# Recognizing a lysine-rich face of BolA-like protein 3

A surface that mixes lysines, hydrophobic side chains and exposed backbone poses a chemical problem: a partner must complement charge and shape without burying polar groups unpaired. Here an antibody Fv faced such a site on BolA-like protein 3 from Panagrolaimidae. All structures and outcomes were computed by structure prediction, and no binding was tested experimentally.

Target: MGPPTTTLAEKHIVSKLKEAFKKAKIVEAEDISGGCGSMYKVRVEAPEFSGKLKVQQHKMVTDCLKEDIKNWHGIVIETKAV

Starting Fv: VH: QVQLQESGPGLVAPSQSLSITCTVSGFDDDIYLDNWVRQPPGKGLEWLGMILANGNPYYNSALKSRLSISKDNSKSQVFLKMNSLHTDDTARYYCARGIEPFFDYWGQGTTLTVSS VL: DIVLTQSPASLSASVGETVTITCRASGNVRNLLAWYQQKQGKSPQLLVYSASDLADGVPSRFSGSGSGTQYSLKINSLQPEDFGSYYCQHVYSFPYTFGGGTKLEIK

Predicted starting complex, target first:
């Protein structure tokens, strides 16, 4: 584990998600590994999720963050169609 | 459609080594976390370790000196190796997979018996 | 290591009853807690993740709750297919650990 840079990493994740979900009402990311930068919770509330199953909504998020996720110990995903 | 299947030797003598292969199919991505869990007969579950999508392994420190976890994405296989087996290593061994840190998909498990 | 203490160790209940299984953690696991069901001779199956979220395909009669060091799994209106063993698990820190399990027998 490297030193935590949680605000920068969280901002990076939010930036990627906002670009992918341009109509999103909520985009949040939180380091849930105690600052180690190894596990994140993300929350996306967006109209782009309308009419999609939860598993499809989560896949849209993981597709966006695919290269980042490969280095993490996990991602917890919360999505909502709005 | 999605499937994890463990294959291993079944019966091994003490002091020998174990190699178990988890063959994975039906997944269209390589971003998953892979975990190994064992369960002795009539007992609970014990996490052995994990391997990240990038190939970095992490081990339960109680077993650290004897374990090796690796994978081959081109063959969709994850490997568990355990050295210096004891009779206490007799258990059903599972591979389990998820993108979230929770274990969404489990294999059926393979039984290892360590006996002279 | 974070130790998860489940109670009760075994439980017998009738179809239609409501039961609650508890999991106490020796340290704060920050809702990174899961519940698994394991039927006799089968692999575990994820029921609840993140303390309170139901996995896909899990009936709504299952619910998880709790925070910090105290977590519960509640099963409303028990069905015959609910018998088996239940395990809590945390994924907050290494090593990931499981509770000792709860065996649920349906009368």
């Amino acid at each position: 584990m490297g030193p935590p840079t949680t605000t920068l990493a969280e901002k990076h994740i939010v930036s990627k998600l906002k670009e992918a979900f341009k109509k999103a009402k909520i985009v949040e990311a939180e380091d849930i590994s105690g600052g180690c930068g190894s596990m994140y919770k993300v929350r996306v509330e967006a109209p782009e999720f309308s009419g999609k199953l939860k598993v499809q909504q989560h896949k849209m998020v993981t597709d966006c963050l695919k290269e980042d996720i490969k280095n993490w110990h996990g991602i917890v995903i919360e999505t909502k169609a709005v | 459609q999605v499937q994890l299947q463990e294959s291993g030797p079944g019966l091994v003598a003490p002091s020998q080594s174990l190699s178990i292969t988890c063959t994975v199919s039906g997944f269209d991505d390589d971003i998953y976390l892979d975990n190994w869990v064992r369960q002795p007969p009539g007992k609970g579950l014990e996490w052995l370790g994990m391997i990240l999508a990038n190939g970095n392994p992490y081990y339960n420190s109680a077993l650290k000196s004897r374990l090796s976890i690796s994978k081959d994405n081109s063959k969709s296989q994850v490997f568990l190796k355990m050295n210096s087996l004891h009779t206490d290593d007799t258990a059903r061994y599972y591979c389990a997979r998820g993108i979230e840190p929770f274990f969404d998909y489990w294999g059926q498990g393979t039984t290892l018996t360590v006996s002279s | 290591d974070i130790v998860l203490t489940q109670s009760p160790a075994s439980l017998s209940a009738s179809v239609g009853e409501t039961v609650t299984i508890t999991c106490r953690a020796s340290g704060n696991v920050r809702n990174l807690l899961a519940w698994y069901q394991q039927k006799q001779g089968k692999s575990p199956q994820l029921l609840v993740y993140s303390a309170s979220d139901l996995a896909d395909g899990v009936p709504s009669r299952f619910s998880g709750s709790g925070s910090g060091t105290q977590y519960s799994l509640k099963i409303n209106s028990l069905q015959p297919e609910d018998f088996g063993s239940y395990y809590c698990q945390h994924v907050y820190s290494f090593p990931y650990t499981f509770g000792g399990g709860t065996k649920l027998e349906i009368k």

Numbering is sequential along each chain. Antibody residues are marked heavy or light, and unmarked residues are the target's.

At the start, heavy D29 and heavy D30 formed salt bridges with the helical lysines K59, K66 and K70. CDR-H2 lay against K70 through H73, CDR-H3 reached the strand bearing V76, and the light chain met the I32 loop.

## The H73 and I32 loops

The first design, heavy Y58G + light L32Y, replaced a tyrosine resting on H73 and a leucine resting on I32. It underperformed the start by a wide margin in silico. No reliable pose emerged, so the contacts offered no explanation, although glycine would have removed a ring from beside H73.

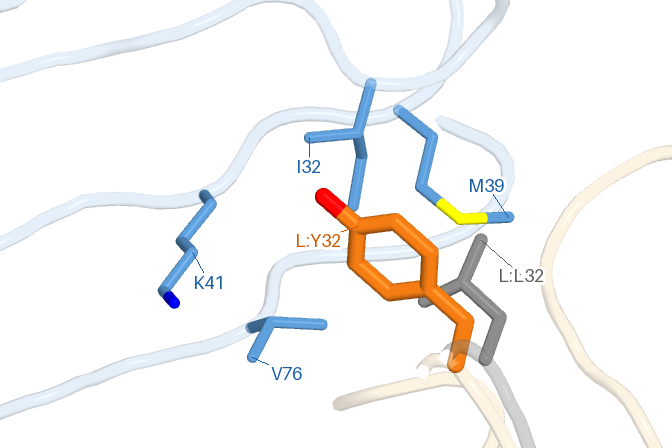
Light L32Y, laid onto the earlier pose, is shown with I32, M39, K41 and V76, with the old side chain gray, the new one orange and target residues blue. Only one of the repeated predictions is pictured each time, with dashes for its possible hydrogen bonds; the discussion ignores those that don't recur across predictions.

In heavy E100Q + light Y96R, the glutamate had contacted V76 and hydrogen-bonded to the I77 backbone, while the tyrosine had only grazed M39 and H73. This design outperformed the start in silico and became the running best. Heavy Q100 kept the V76 contact, and light R96 hydrogen-bonded to the H73 backbone. That bond, or the removal of a charge from a hydrophobic strand, may have helped.

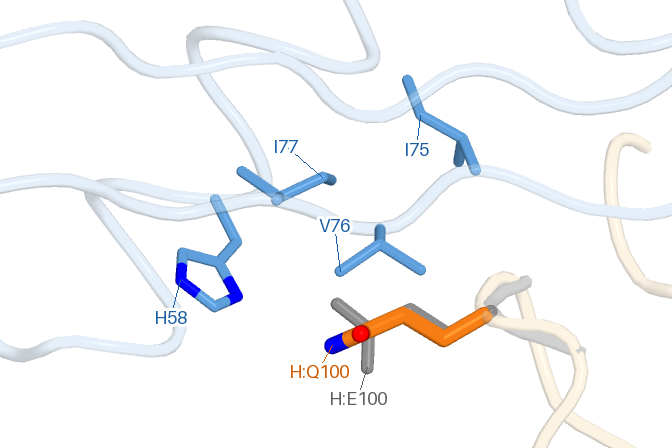
Heavy E100Q is shown with H58, I75, V76 and I77.

Next came heavy A53P + heavy I99V + light Y92R, whose original residues lay against K70, against T62 and loosely near I32 and M39, respectively. The combination outperformed the running best in silico, and all three edits were carried forward. Heavy P53 stayed on K70, heavy V99 only brushed T62 and I75, and light R92 bonded to the I32 backbone. Heavy M50 also gained contact with H73, and heavy L52 with W72. Proline may have steadied CDR-H2.

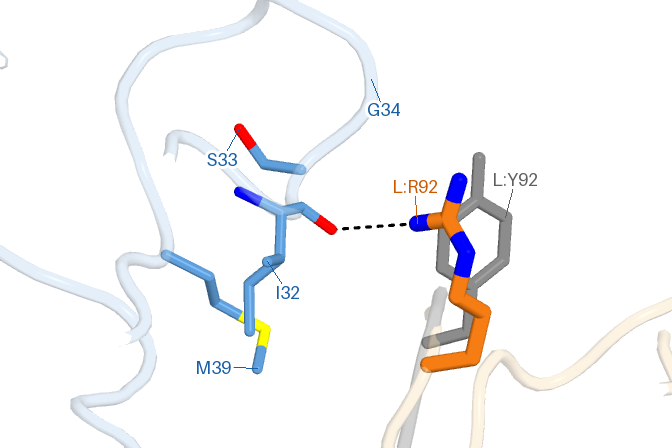
Light Y92R is shown with I32, S33, G34 and M39.

Light R92Y reverted the arginine that bonded to the I32 backbone. In silico it was level with the running best, which stayed in place. The tyrosine again skimmed I32 and M39, and heavy D29 lost its bridge to K66. The arginine's bond thus seemed dispensable, suggesting that the preceding gain owed more to the heavy-chain edits.

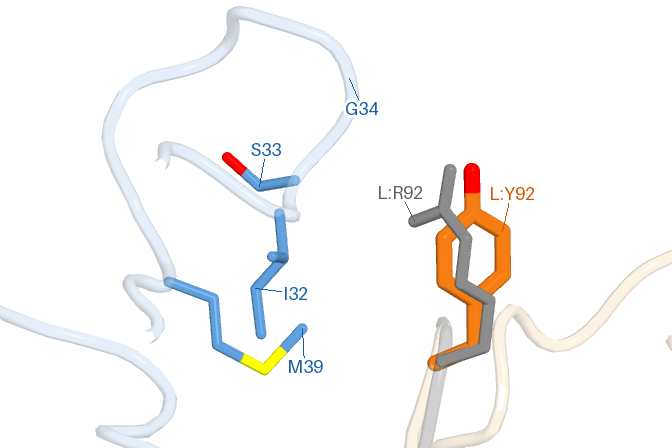
Light R92Y is shown with I32, S33, G34 and M39.

## The V76 strand and the neighboring helices

Heavy Q100V + heavy F102M + light R92T altered a glutamine that by now lay against I77 and bonded to its backbone, a phenylalanine grazing V76, and the arginine at I32. The design underperformed severely in silico. Heavy V100 and light T92 made only glancing contacts, heavy M102 made no lasting one, and heavy N54 lost its backbone bond to K70. Valine's lack of a polar tip was one plausible cause.

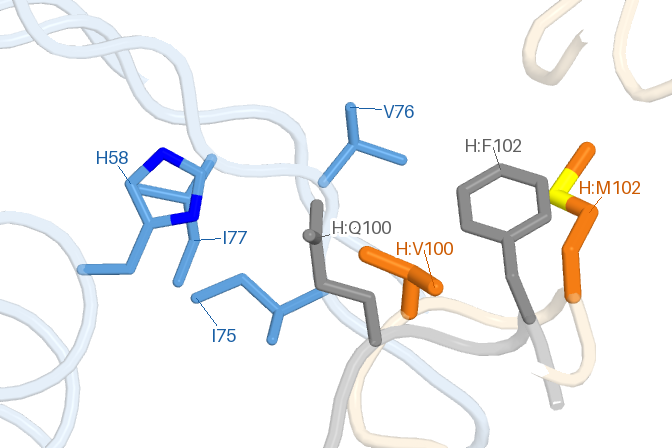
Heavy Q100V + heavy F102M are shown with H58, I75, V76 and I77.

Light Y49W enlarged a framework residue that had just reached K54 and H58. It neither outperformed nor underperformed the running best in silico and was not kept. The indole settled against H58, but extra contact at this edge apparently added little.

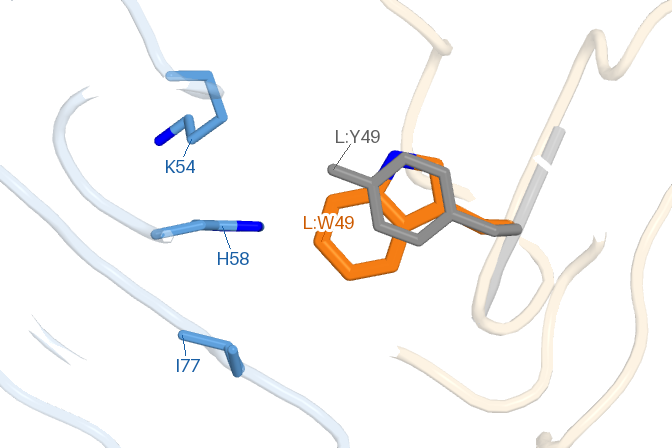
Light Y49W is shown with K54, H58 and I77.

Heavy I31D + heavy L52Y + light R96W changed the residues resting on K66 and K70, resting on W72 and H73, and bonding to the H73 backbone, respectively. In silico, this design greatly underperformed. Heavy D31 bridged to K66 and heavy Y52 bonded to the H73 backbone, while light W96 found no stable contact. Heavy D29 and heavy D30 lost their bridges to K66 and K70, so the new bonds seemed to displace existing ones.

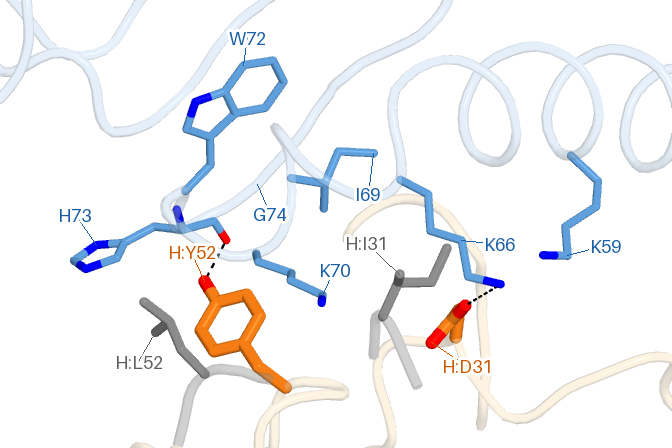
Heavy I31D + heavy L52Y are shown with K59, K66, K70, W72 and H73.

In heavy M50S + heavy V99F + light L32Y, the methionine had contacted H73, the valine had brushed T62 and I75, and the leucine had contacted I32. The result underperformed the running best by far in silico. Heavy F99 spread across V55, H58 and T62, and light Y32 touched I32 and V76. However, heavy S50 left H73 and heavy Q100 lost its I77 bond, suggesting that the rings had shifted the fit.

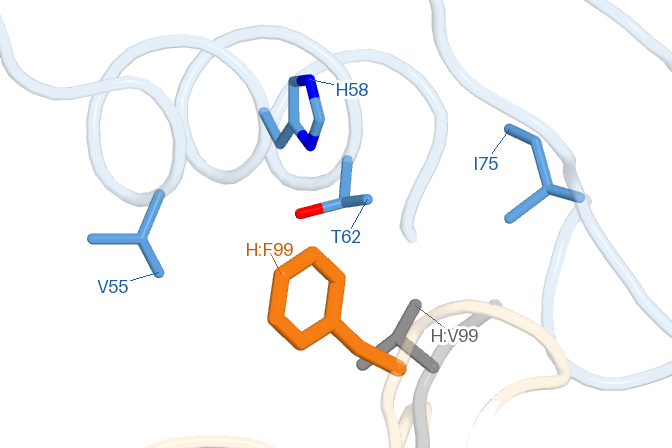
Heavy V99F is shown with V55, H58, T62 and I75.

Heavy Q100F replaced only the glutamine bonded to the I77 backbone. This edit sharply underperformed in silico. The ring lay on V76 and I77 without that bond, and both the heavy D30 bridge to K70 and the heavy L52 contact with W72 disappeared. A strand edge exposes polar backbone, which probably suited a slender polar side chain better than a bulky nonpolar one.

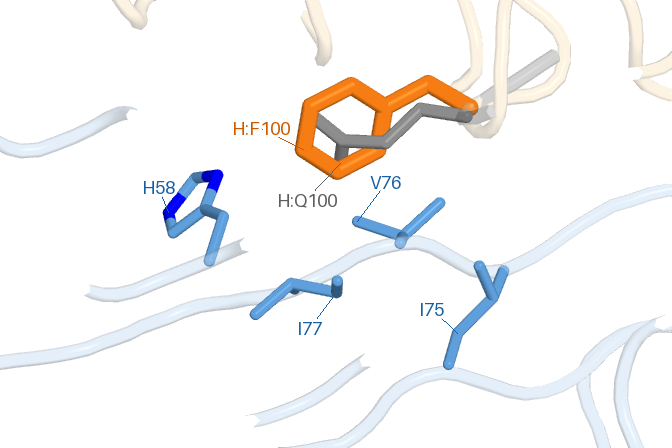
Heavy Q100F is shown with H58, I75, V76 and I77.

## The stretch from K70 to H73

Heavy P53W + light S50L enlarged the proline on K70 and a serine at the fringe of V76. Together they underperformed markedly in silico. Heavy W53 remained on K70 and light L50 met V76, but heavy D30 lost K70, heavy M50 lost H73, and light D53 came close to the like-charged E78. The added bulk may have displaced the Fv.

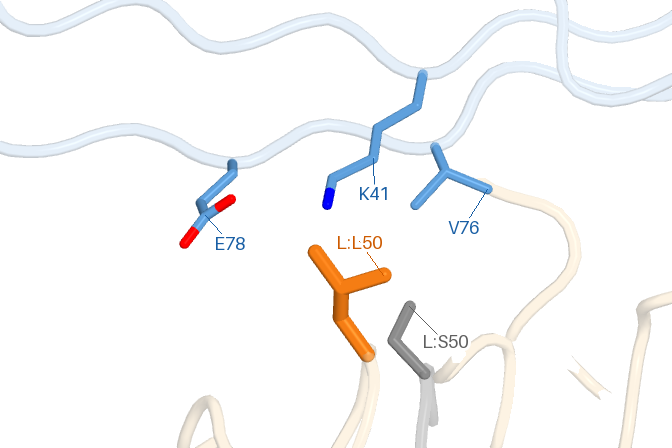
Light S50L is shown with K41, V76 and E78.

Heavy N54L replaced an asparagine that hydrogen-bonded to N71 and, backbone to backbone, to K70. Its performance in silico was essentially unchanged, and it was set aside. Leucine rested on K70 without either bond, while heavy D28 gained a bridge to K59. These gains perhaps offset the losses.

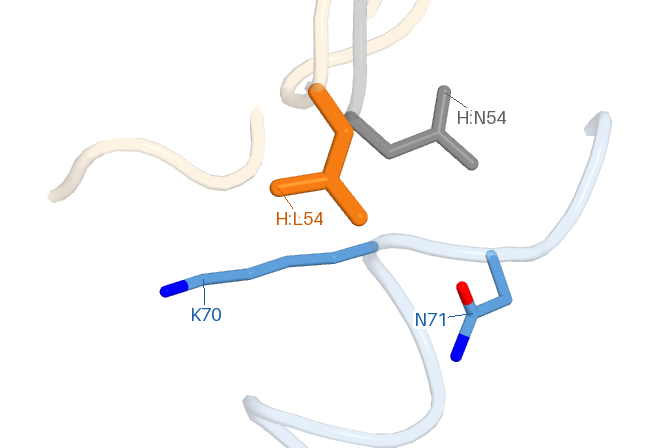
Heavy N54L is shown with K70 and N71.

Heavy L52I moved the branch point of a side chain lying on W72 and H73. It outperformed the running best in silico and took its place. Isoleucine contacted N71 and H73, while heavy P101 lost contact with G74. Since size and polarity were preserved, the gain probably reflected a better fit of shape.

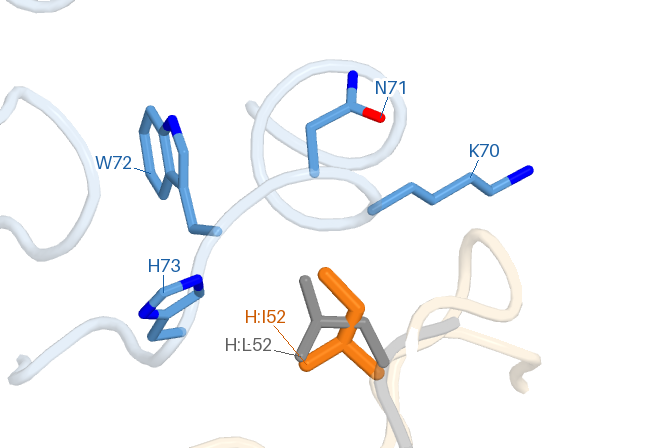
Heavy L52I is shown with K70, N71, W72 and H73.

Heavy I31T + heavy I52Y + heavy P53F followed. Heavy I31 had nestled among T62, K66, I69 and K70, heavy I52 against N71 and H73, and heavy P53 against K70. In silico the design underperformed heavily. Heavy T31 bonded to K59, heavy Y52 contacted W72 and bonded to the H73 backbone, and heavy F53 met I69. Heavy L33 and heavy M50 both left H73, and heavy D30 lost K70, as though the rings had crowded the site.

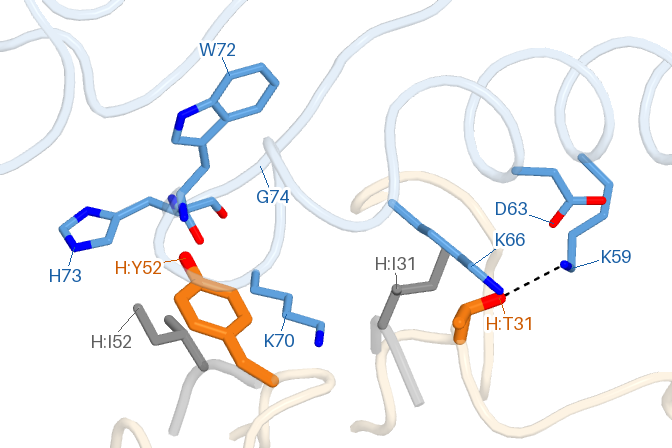
Heavy I31T + heavy I52Y are shown with K59, K66, K70, W72 and H73.

Heavy I52F + heavy Q100R exchanged the isoleucine on N71 and H73 and the glutamine bonded to I77. The pair underperformed by a large margin in silico. With no dependable pose, the cause remained unclear, although both edits added bulk.

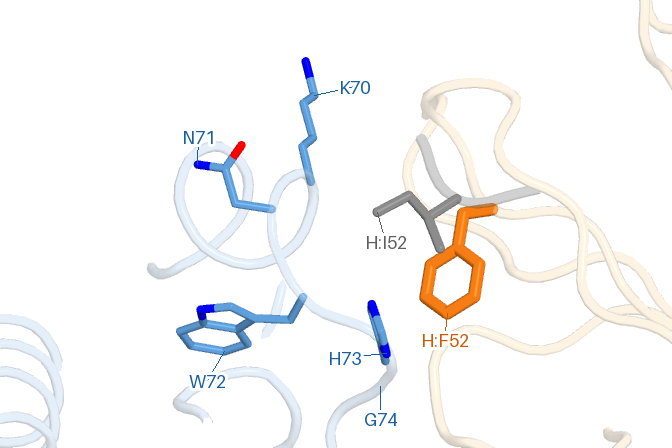
Heavy I52F is shown with K70, N71, W72, H73 and G74.

Heavy L33F + heavy F102L + light R96K altered a leucine on H73, the phenylalanine grazing V76, and the arginine bonded to the H73 backbone. This set greatly underperformed in silico. Heavy F33 reached I69, H73 and G74, but neither heavy L102 nor light K96 held a contact, and heavy D30 again lost K70. Lysine kept the charge but perhaps lacked arginine's reach and bonding geometry.

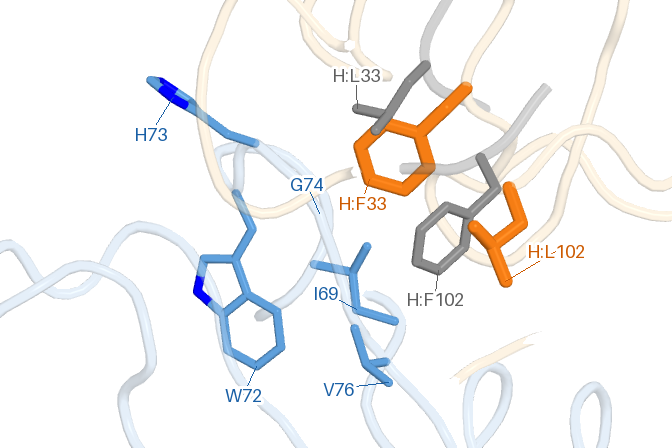
Heavy L33F + heavy F102L are shown with I69, H73, G74 and V76.

In heavy Y58W + heavy V99T, the tyrosine had both rested on and hydrogen-bonded to H73, and the valine had contacted T62. The design underperformed in silico, though less steeply than the one before. Heavy W58 kept the contact without the bond, and heavy T99 only skimmed T62 and I75. Either loss could have outweighed the new bond from heavy Q100 to H58.

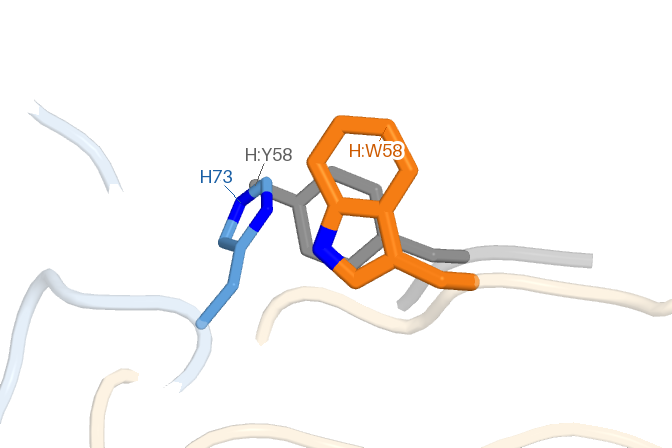
Heavy Y58W is shown with H73.

## The interface as a whole

The best design carried heavy L52I + heavy A53P + heavy I99V + heavy E100Q + light Y92R + light Y96R. It far outperformed the start in silico, with a confidently predicted interface.

Final Fv: VH: QVQLQESGPGLVAPSQSLSITCTVSGFDDDIYLDNWVRQPPGKGLEWLGMIIPNGNPYYNSALKSRLSISKDNSKSQVFLKMNSLHTDDTARYYCARGVQPFFDYWGQGTTLTVSS VL: DIVLTQSPASLSASVGETVTITCRASGNVRNLLAWYQQKQGKSPQLLVYSASDLADGVPSRFSGSGSGTQYSLKINSLQPEDFGSYYCQHVRSFPRTFGGGTKLEIK

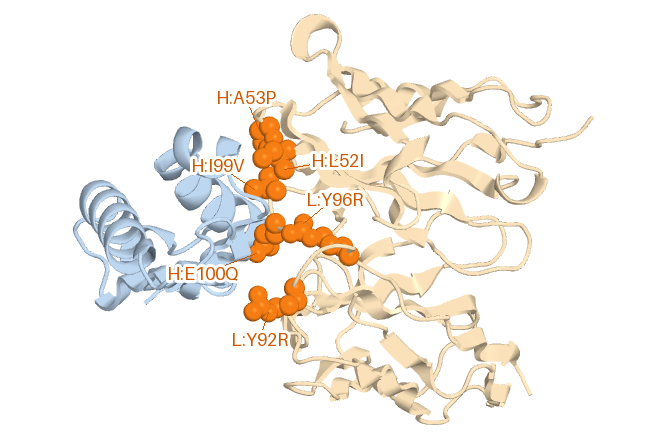
The final complex is shown with the target pale blue, the Fv pale orange and side chains that differ from the start as orange spheres.

The predictions favored a close-fitting collar around H73: aliphatic heavy L33, M50 and I52, aromatic heavy Y58 and light F94, and light R96 bonded to the backbone. The helices were best met by acidic heavy D29 and D30 at the lysines, with compact nonpolar heavy I31, P53 and V99 alongside. The strand edge at I77 favored a slender polar partner such as heavy Q100. Heavy 54, light 49 and light 92 each tolerated an alternative.

The clearest thing to avoid was phenylalanine at heavy 100. New aromatic rings at heavy 33, 52, 53 and 99 and light 32 also accompanied large predicted losses, though only in combination with other edits. Added contacts generally did not pay when they came with loss of the packing around H73 or the salt bridge to K70.